# Reshaping a nanobody against a GIY-YIG nuclease family protein

The surface covered by this nanobody consisted of strands and flanking helices on a GIY-YIG nuclease family protein from Methylococcaceae. Nothing was tested at the bench: all structures and effects on binding were computed.

Target sequence: MNWFVYIILCTDNSLYTGITTDVSRRFAEHANQQGAKYFRGRQPLQVLYVETNHNRSSASQRENRIKKLNRVEKWQLVNSECNQLTAVRNYHNGTGKTTLICTGDEKNN

Starting nanobody: QLQLVESGGGLVQAGGSMRLSCAASRNISNDFVGWHRQAPGKQRELVAKIIREYTFYADSVKGRFTISRDNTKNTVYLQMNSLKVEDTAVYYCAANDSFSLDLYWGQGTQVTVSS

In silico complex, binder last:
């Protein structure tokens, strides 16, 4: 089963990091306050970041690393080649399979 | 569900300016919207993108291109200044729907920069 790592922009401009097997479903759960407690008092606005090709263990490890990033570093990640949001969602050709699992330092990969 | 239509492309001399428009079929104020381009024989590349007040640019266009949005017209713009021959490409706008996460593309507009 494929796991995804994601980052969500919230109404207070905060950045929420999570993992799931279905990003659209999880976003809807957060928006309806049926998800993480983080969304009590704030709403999700937009998924900014998605990583594909994870299992549960690798997604959890990646989530923990991303949560340790400061705000500037998180925005750098959103703007990096590791972000599969604009290329992979509903994109079924072979180029989507070349996404590398990023380790958190885009300059050294 | 989301339709994007680019306009404003054409022929321009190097050093000139041009503004591209991306008109959306609905309000996109909370969507991640971007401009991409594809030159002949090259892969499509991101040029600029915008989400709320946050803007991002490829290094090759920083300082020359400006992305902006008019939410009353459901339109995202790309102002291109100091154009170079290497900016010649088909320019596409794209958006990730904030709810479904589907990626939508326009049909593209040709920009040709002559020396």
């Amino acid at each position: 089963m494929n796991w995804f790592v994601y980052i969500i922009l919230c109404t207070d401009n905060s950045l929420y990091t999570g993992i799931t097997t279905d990003v659209s479903r999880r976003f809807a759960e957060h928006a309806n306050q049926q998800g993480a407690k983080y969304f009590r008092g704030r709403q999700p606005l937009q998924v900014l970041y998605v990583e594909t090709n994870h299992n549960r263990s690798s997604a959890s490890q990646r989530e923990n690393r991303i949560k340790k990033l400061n705000r500037v570093e998180k925005w750098q990640l959103v703007n990096s080649e590791c972000n599969q949001l604009t290329a992979v969602r509903n994109y079924h050709n072979g180029t989507g399979k070349t996404t590398l699992i990023c380790t958190g330092d885009e300059k050294n990969n | 569900q989301l339709q994007l239509v680019e306009s404003g492309g054409g022929l321009v001399q190097a050093g000139g300016s041009m503004r591209l428009s991306c008109a959306a079929s609905r309000n996109i104020s909370n969507d991640f919207v971007g401009w991409h381009r594809q030159a002949p024989g090259k892969q499509r590349e991101l040029v600029a993108k915008i989400i709320r007040e946050y803007t991002f640019y490829a290094d090759s266009v920083k300082g020359r291109f400006t992305i902006s949005r008019d939410n009353t017209k459901n339109t995202v713009y790309l102002q291109m200044n100091s154009l170079k021959v290497e900016d010649t490409a088909v320019y596409y706008c794209a958006a990730n729907d904030s709810f479904s996460l589907d990626l939508y593309w326009g049909q593209g507009t040709q920009v040709t920069v002559s020396s």

Residues are numbered sequentially along each chain, not by an antibody scheme. Initially, the binder's Phe32 (CDR1), Ile51 and Arg52 (CDR2) covered target strand residues Leu9, Leu45, Gln46 and Leu48. Its Tyr54 and Phe56 (CDR2) lay against target Trp75, while CDR3 reached the helix bearing target Val23 and Ala28. Each step changed the template, meaning the best nanobody so far.

## Step 1. Position 102

Glutamate in place of Asp102 in CDR3 left predicted binding essentially unchanged. Although the pose shifted, neither acid made lasting contact with the target. The template kept aspartate.

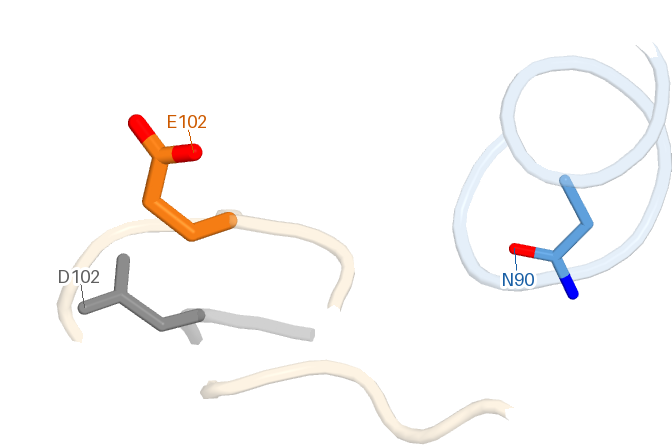
Glutamate (orange) in place of Asp102 (gray), with target Asn90 (blue). Each close-up shows one of several predicted models, with close polar atoms joined by dashes; only those that persist from model to model count as bonds in the text.

## Step 2. Positions 52 and 103

Tryptophan in place of Arg52, with phenylalanine in place of Leu103 in CDR3, ranked far worse. Arginine had rested on target Leu9 and Leu45, while leucine had grazed target Arg89. The variant could not be placed reliably, leaving the cause unresolved.

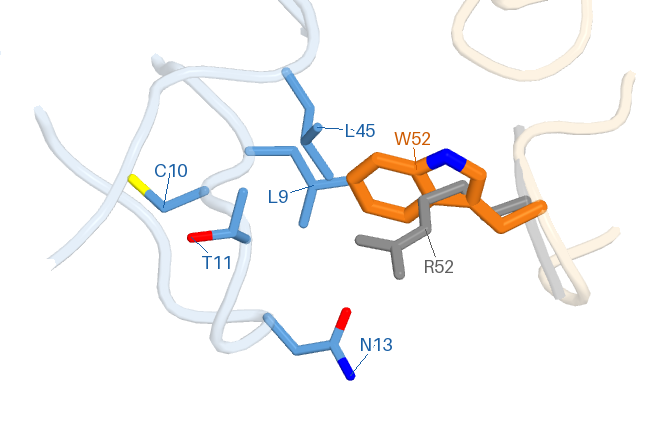
Tryptophan in place of Arg52, superimposed on the template's pose, with target Leu9 and Leu45.

## Step 3. Positions 96 and 103

Isoleucine in place of Asn96 and glutamate in place of Leu103 were together expected to enhance affinity. Both original CDR3 residues had only brushed the target. In a shifted pose, isoleucine offered a nonpolar surface to target Leu85 and Ala87, while glutamate hydrogen-bonded to the backbone of target Thr86 and Ala87. The binder's framework His36 also engaged Ala87. A closer fit to this loop probably explained the gain, and the pair entered the template.

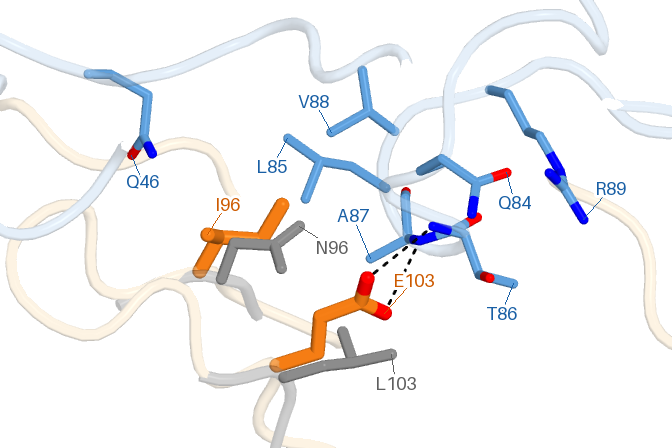
Isoleucine in place of Asn96 and glutamate in place of Leu103, with target Leu85, Thr86 and Ala87.

## Step 4. Position 99

With asparagine in place of Phe99 in CDR3, predicted binding was weaker. The backbone hydrogen bond to target Ser24 survived, but the ring's packing against target Phe27, Ala28 and Ala31 disappeared. Losing it with no compensation elsewhere may have caused the decline.

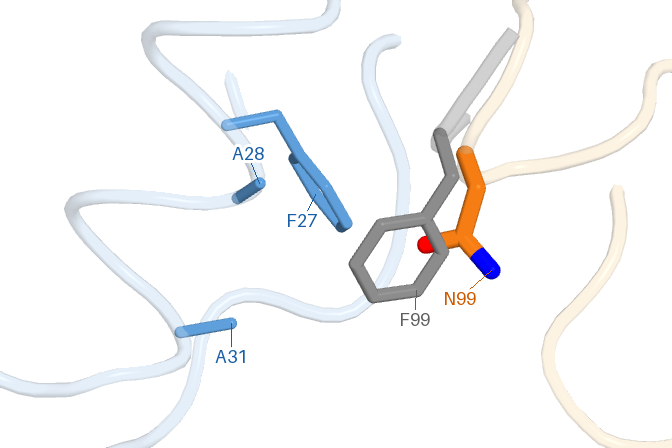
Asparagine in place of Phe99, with target Phe27, Ala28 and Ala31.

## Step 5. Positions 53 and 56

Leucine in place of Glu53 and tryptophan in place of Phe56, both in CDR2, had a strongly negative predicted effect. Leucine could not reproduce glutamate's hydrogen bond to target Asn13, and the larger ring at 56 exchanged target Trp75 for Asn79. Binder Tyr54 also lost its bond to target Arg71. Either change could have been responsible.

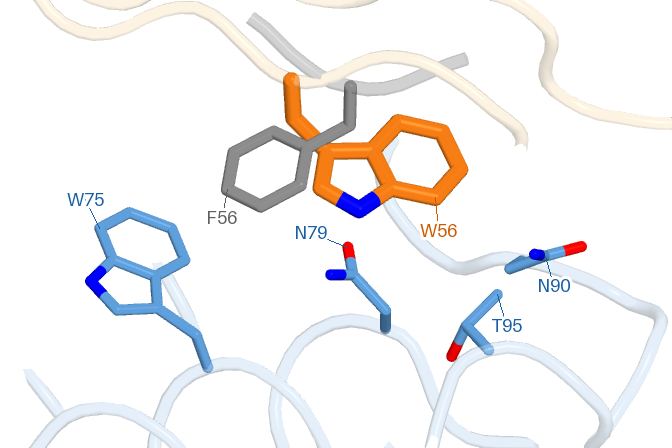
Tryptophan in place of Phe56, with target Trp75, Asn79 and Asn90.

## Step 6. Positions 32 and 54

Lysine in place of Phe32, with histidine in place of Tyr54, was expected to reduce affinity greatly. Phenylalanine had lain against target Gln46, Ala87 and Val88, and tyrosine had touched target Asn13 and Trp75 while hydrogen-bonding to Arg71. A charge may have suited the partly nonpolar site at 32 poorly, but no dependable pose emerged to support this.

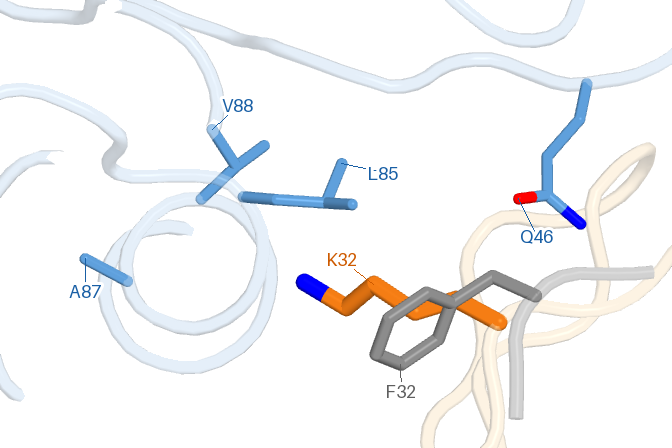
Lysine in place of Phe32, with target Gln46, Ala87 and Val88.

## Step 7. Positions 54 and 100

Valine in place of Tyr54 and glycine in place of Ser100 made predicted binding much weaker. Valine still met target Trp75 but, being short and without a hydroxyl, no longer engaged Asn13 or Arg71. In CDR3, positions 99 and 100 lost their backbone bonds to target Ser24, so both loops may have contributed.

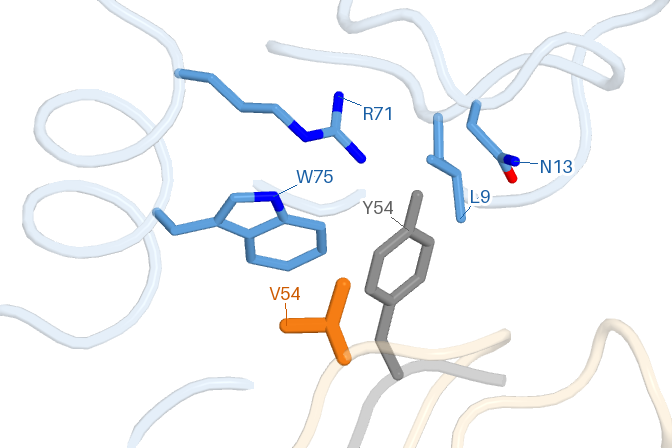
Valine in place of Tyr54, with target Asn13, Arg71 and Trp75.

## Step 8. Positions 32 and 99

Leucine in place of Phe32, with glycine in place of Phe99, ranked better. Leucine preserved the packing against target Gln46 and Val88, while glycine gave up the ring's helix contacts but kept the backbone bond to target Ser24. In CDR2, Lys49 moved its hydrogen bond from the backbone of target Val88 to that of Val78, Arg52 settled against target Thr11, and Tyr54 reached target Leu9. The smaller side chains may have let CDR2 seat more closely. Both joined the template.

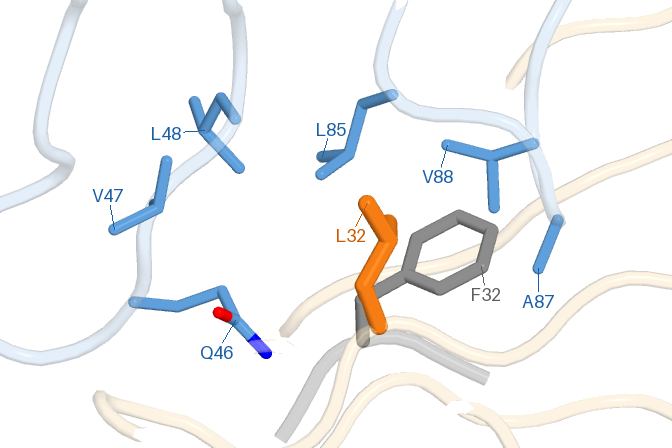
Leucine in place of Phe32, with target Gln46 and Val88.

## Step 9. Position 54

For arginine in place of Tyr54, the predicted effect was strongly negative. Contact with target Trp75 remained, but packing against Leu9 and Asn13 was lost. Where tyrosine had hydrogen-bonded to target Arg71, positive charges now lay close together, and repulsion probably compounded the poorer fit.

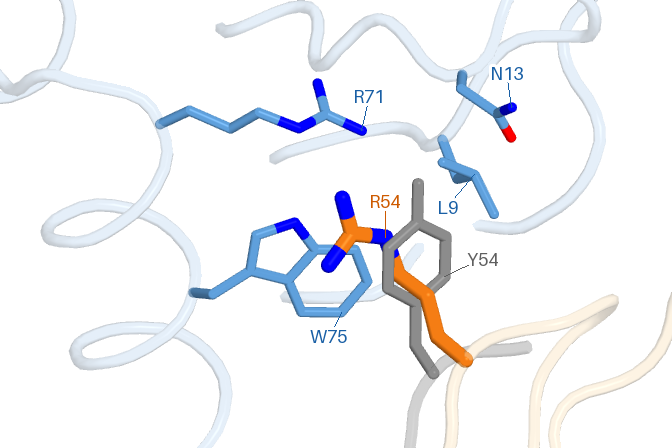
Arginine in place of Tyr54, with target Leu9, Asn13, Arg71 and Trp75.

## Step 10. Positions 56 and 103

Aspartate in place of Phe56 and tyrosine in place of Glu103 ranked much worse. Tyrosine maintained hydrogen bonds to target Thr86 and Ala87. Aspartate bonded to target Asn79 but lost the ring's packing there and at Asn90, and binder Arg52 released target Cys10. These contacts suggested position 56 as the cause, although the step did not isolate it.

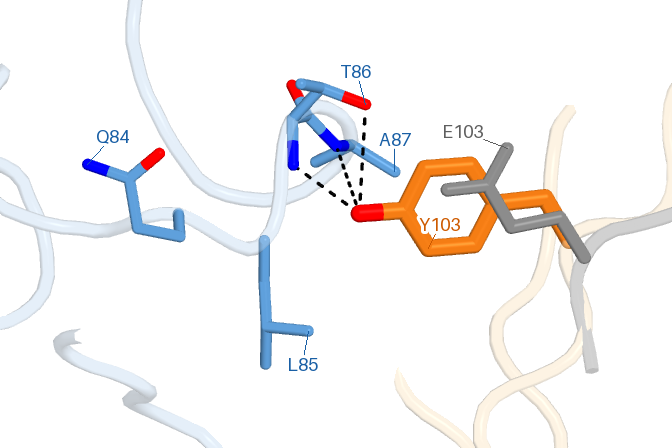
Tyrosine in place of Glu103, with target Thr86 and Ala87.

## Step 11. Positions 32 and 103

With glutamate in place of Leu32 and leucine in place of Glu103, predicted binding was far weaker. No trustworthy pose resulted. Plausibly, a charge was unwelcome beside target Val88, and leucine could not replace glutamate's hydrogen bonds to target Thr86 and Ala87.

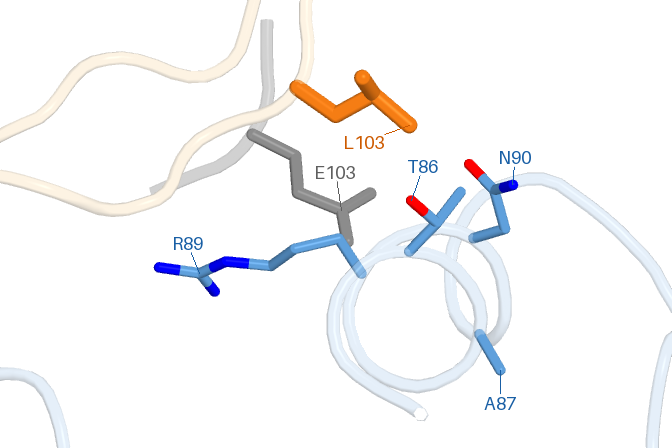
Leucine in place of Glu103, with target Thr86 and Ala87.

## Step 12. Positions 32 and 96

Tryptophan in place of Leu32 and glutamine in place of Ile96 were expected to reduce affinity. Tryptophan added contacts with target Leu48, Trp75 and Val78, while glutamine traded packing against target Ala87 and Val88 for hydrogen bonds to Gln46 and Val47. These additions apparently did not repay the losses, which included binder Asn30's contact with target Leu45.

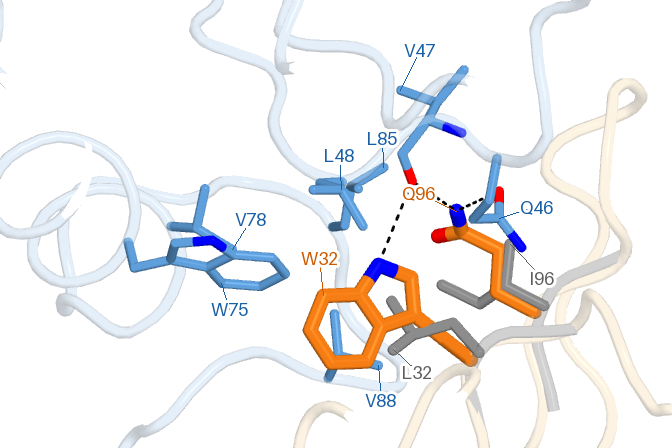
Tryptophan in place of Leu32 and glutamine in place of Ile96, with target Gln46, Trp75 and Val88.

## Step 13. Positions 52 and 96

The combination of tryptophan in place of Arg52 and phenylalanine in place of Ile96 ranked far worse. Arginine had hydrogen-bonded to target Cys10, Thr11 and Asn13, and isoleucine had fitted against target Leu85, Ala87 and Val88. Bulky rings may have disrupted either site, but the pose was too uncertain to tell.

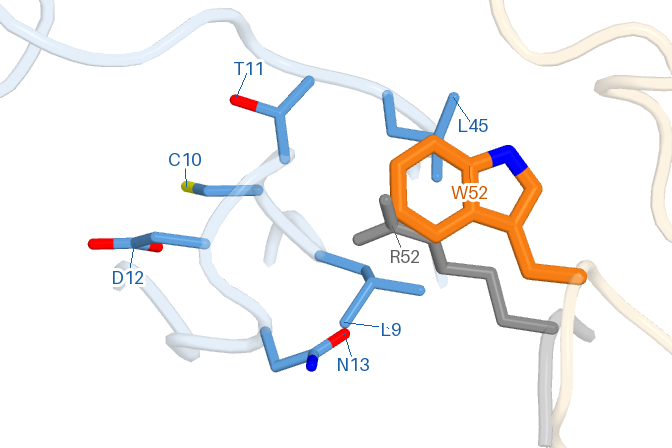
Tryptophan in place of Arg52, with target Cys10, Thr11 and Asn13.

## Step 14. Positions 56 and 99

Methionine in place of Phe56, with asparagine in place of Gly99, had a large negative predicted effect. Position 99 kept its backbone bond to target Ser24. The flexible methionine only skimmed target Asn79 and Asn90, where the ring had rested, and binder Arg52 lost its bonds to the target backbone. Either loss may have mattered.

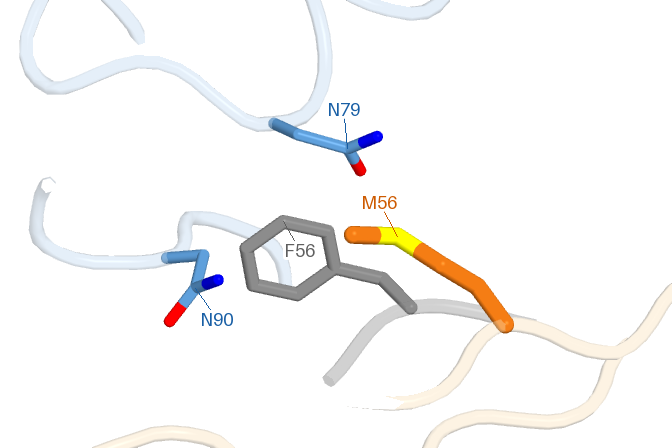
Methionine in place of Phe56, with target Asn79 and Asn90.

## Step 15. Positions 30 and 52

Tyrosine in place of Asn30 in CDR1 and alanine in place of Arg52 were expected to reduce affinity sharply. Tyrosine lay against target Leu45, as asparagine had. Alanine scarcely reached that residue and lacked arginine's hydrogen bonds to target Cys10, Thr11 and Asn13, making it the likelier cause.

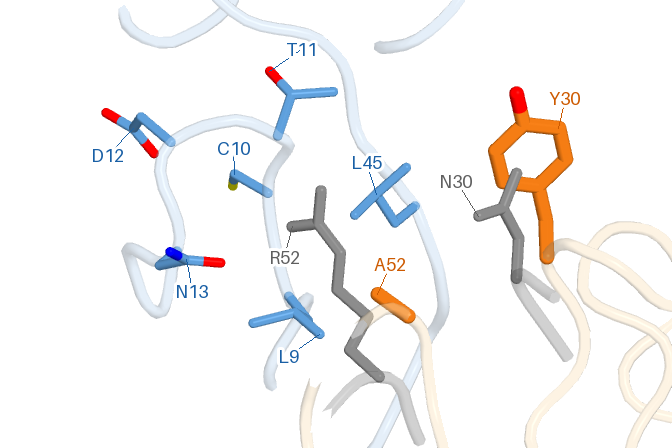
Alanine in place of Arg52 and tyrosine in place of Asn30, with target Cys10, Thr11, Asn13 and Leu45.

## Step 16. Position 56

Leucine in place of Phe56 gave much weaker predicted binding. It retained contact with target Asn79 but not Asn90, and binder Arg52 lost its bonds to target Cys10 and Asn13. Hydrophobicity alone seemed insufficient; the phenyl ring's particular shape may have helped position CDR2.

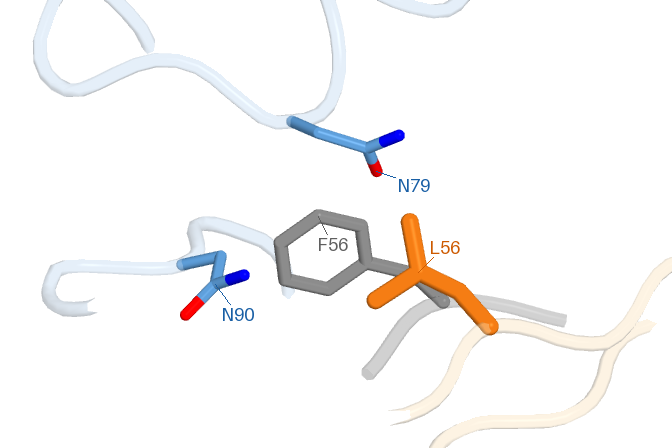
Leucine in place of Phe56, with target Asn79 and Asn90.

## Step 17. Position 97

Glutamate in place of Asp97 in CDR3 had a positive predicted effect. Both acids merely grazed target Gln46. Binder Ile51 gained contact with target Leu45, while binder Ser98 lost packing against target Gln46 and binder Gly99 lost its bond to target Ser24. The contacts offered no clear explanation, and the change entered the template.

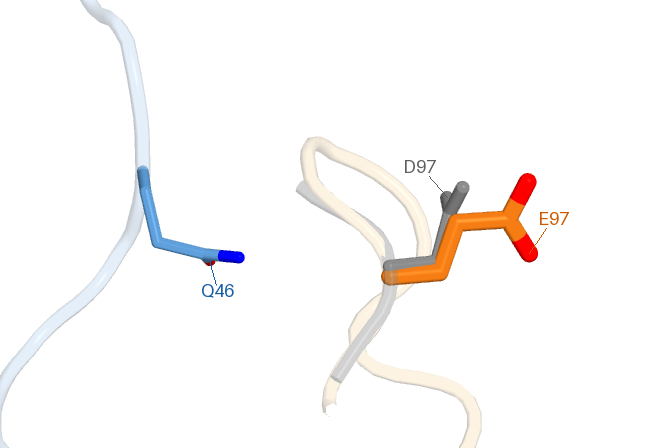
Glutamate in place of Asp97, with target Gln46.

## The resulting design and the target's preferences

The best design came from step 17 and ranked far better than the start. It carried the new residues Leu32, Ile96, Glu97, Gly99 and Glu103.

Final nanobody: QLQLVESGGGLVQAGGSMRLSCAASRNISNDLVGWHRQAPGKQRELVAKIIREYTFYADSVKGRFTISRDNTKNTVYLQMNSLKVEDTAVYYCAAIESGSLDEYWGQGTQVTVSS

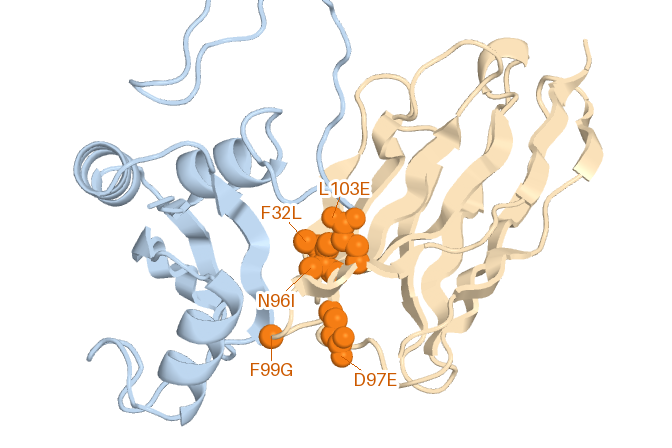
The final complex, with the target pale blue, the binder pale orange and side chains differing from the start as orange spheres.

The predictions favored an interface carried by the original CDR2: nonpolar Ile51 on the target strands, Arg52 donating hydrogen bonds around target Cys10 to Asn13, Tyr54 presenting a ring to target Trp75 and a hydrogen bond to Arg71, and Phe56 spanning target Asn79 and Asn90. For the target loop from Leu85 to Val88, they favored a branched hydrophobic residue at binder position 96 together with a hydrogen-bond acceptor at 103. They also preferred a medium-sized nonpolar residue at 32 paired with glycine at 99, and the longer acid at 97.

The clearest changes to avoid, each modelled alone, were arginine at 54 and leucine at 56. Replacing Arg52, putting a charge or tryptophan at 32, and every other substitution tried at 54 or 56 also ranked poorly, though always alongside a second change.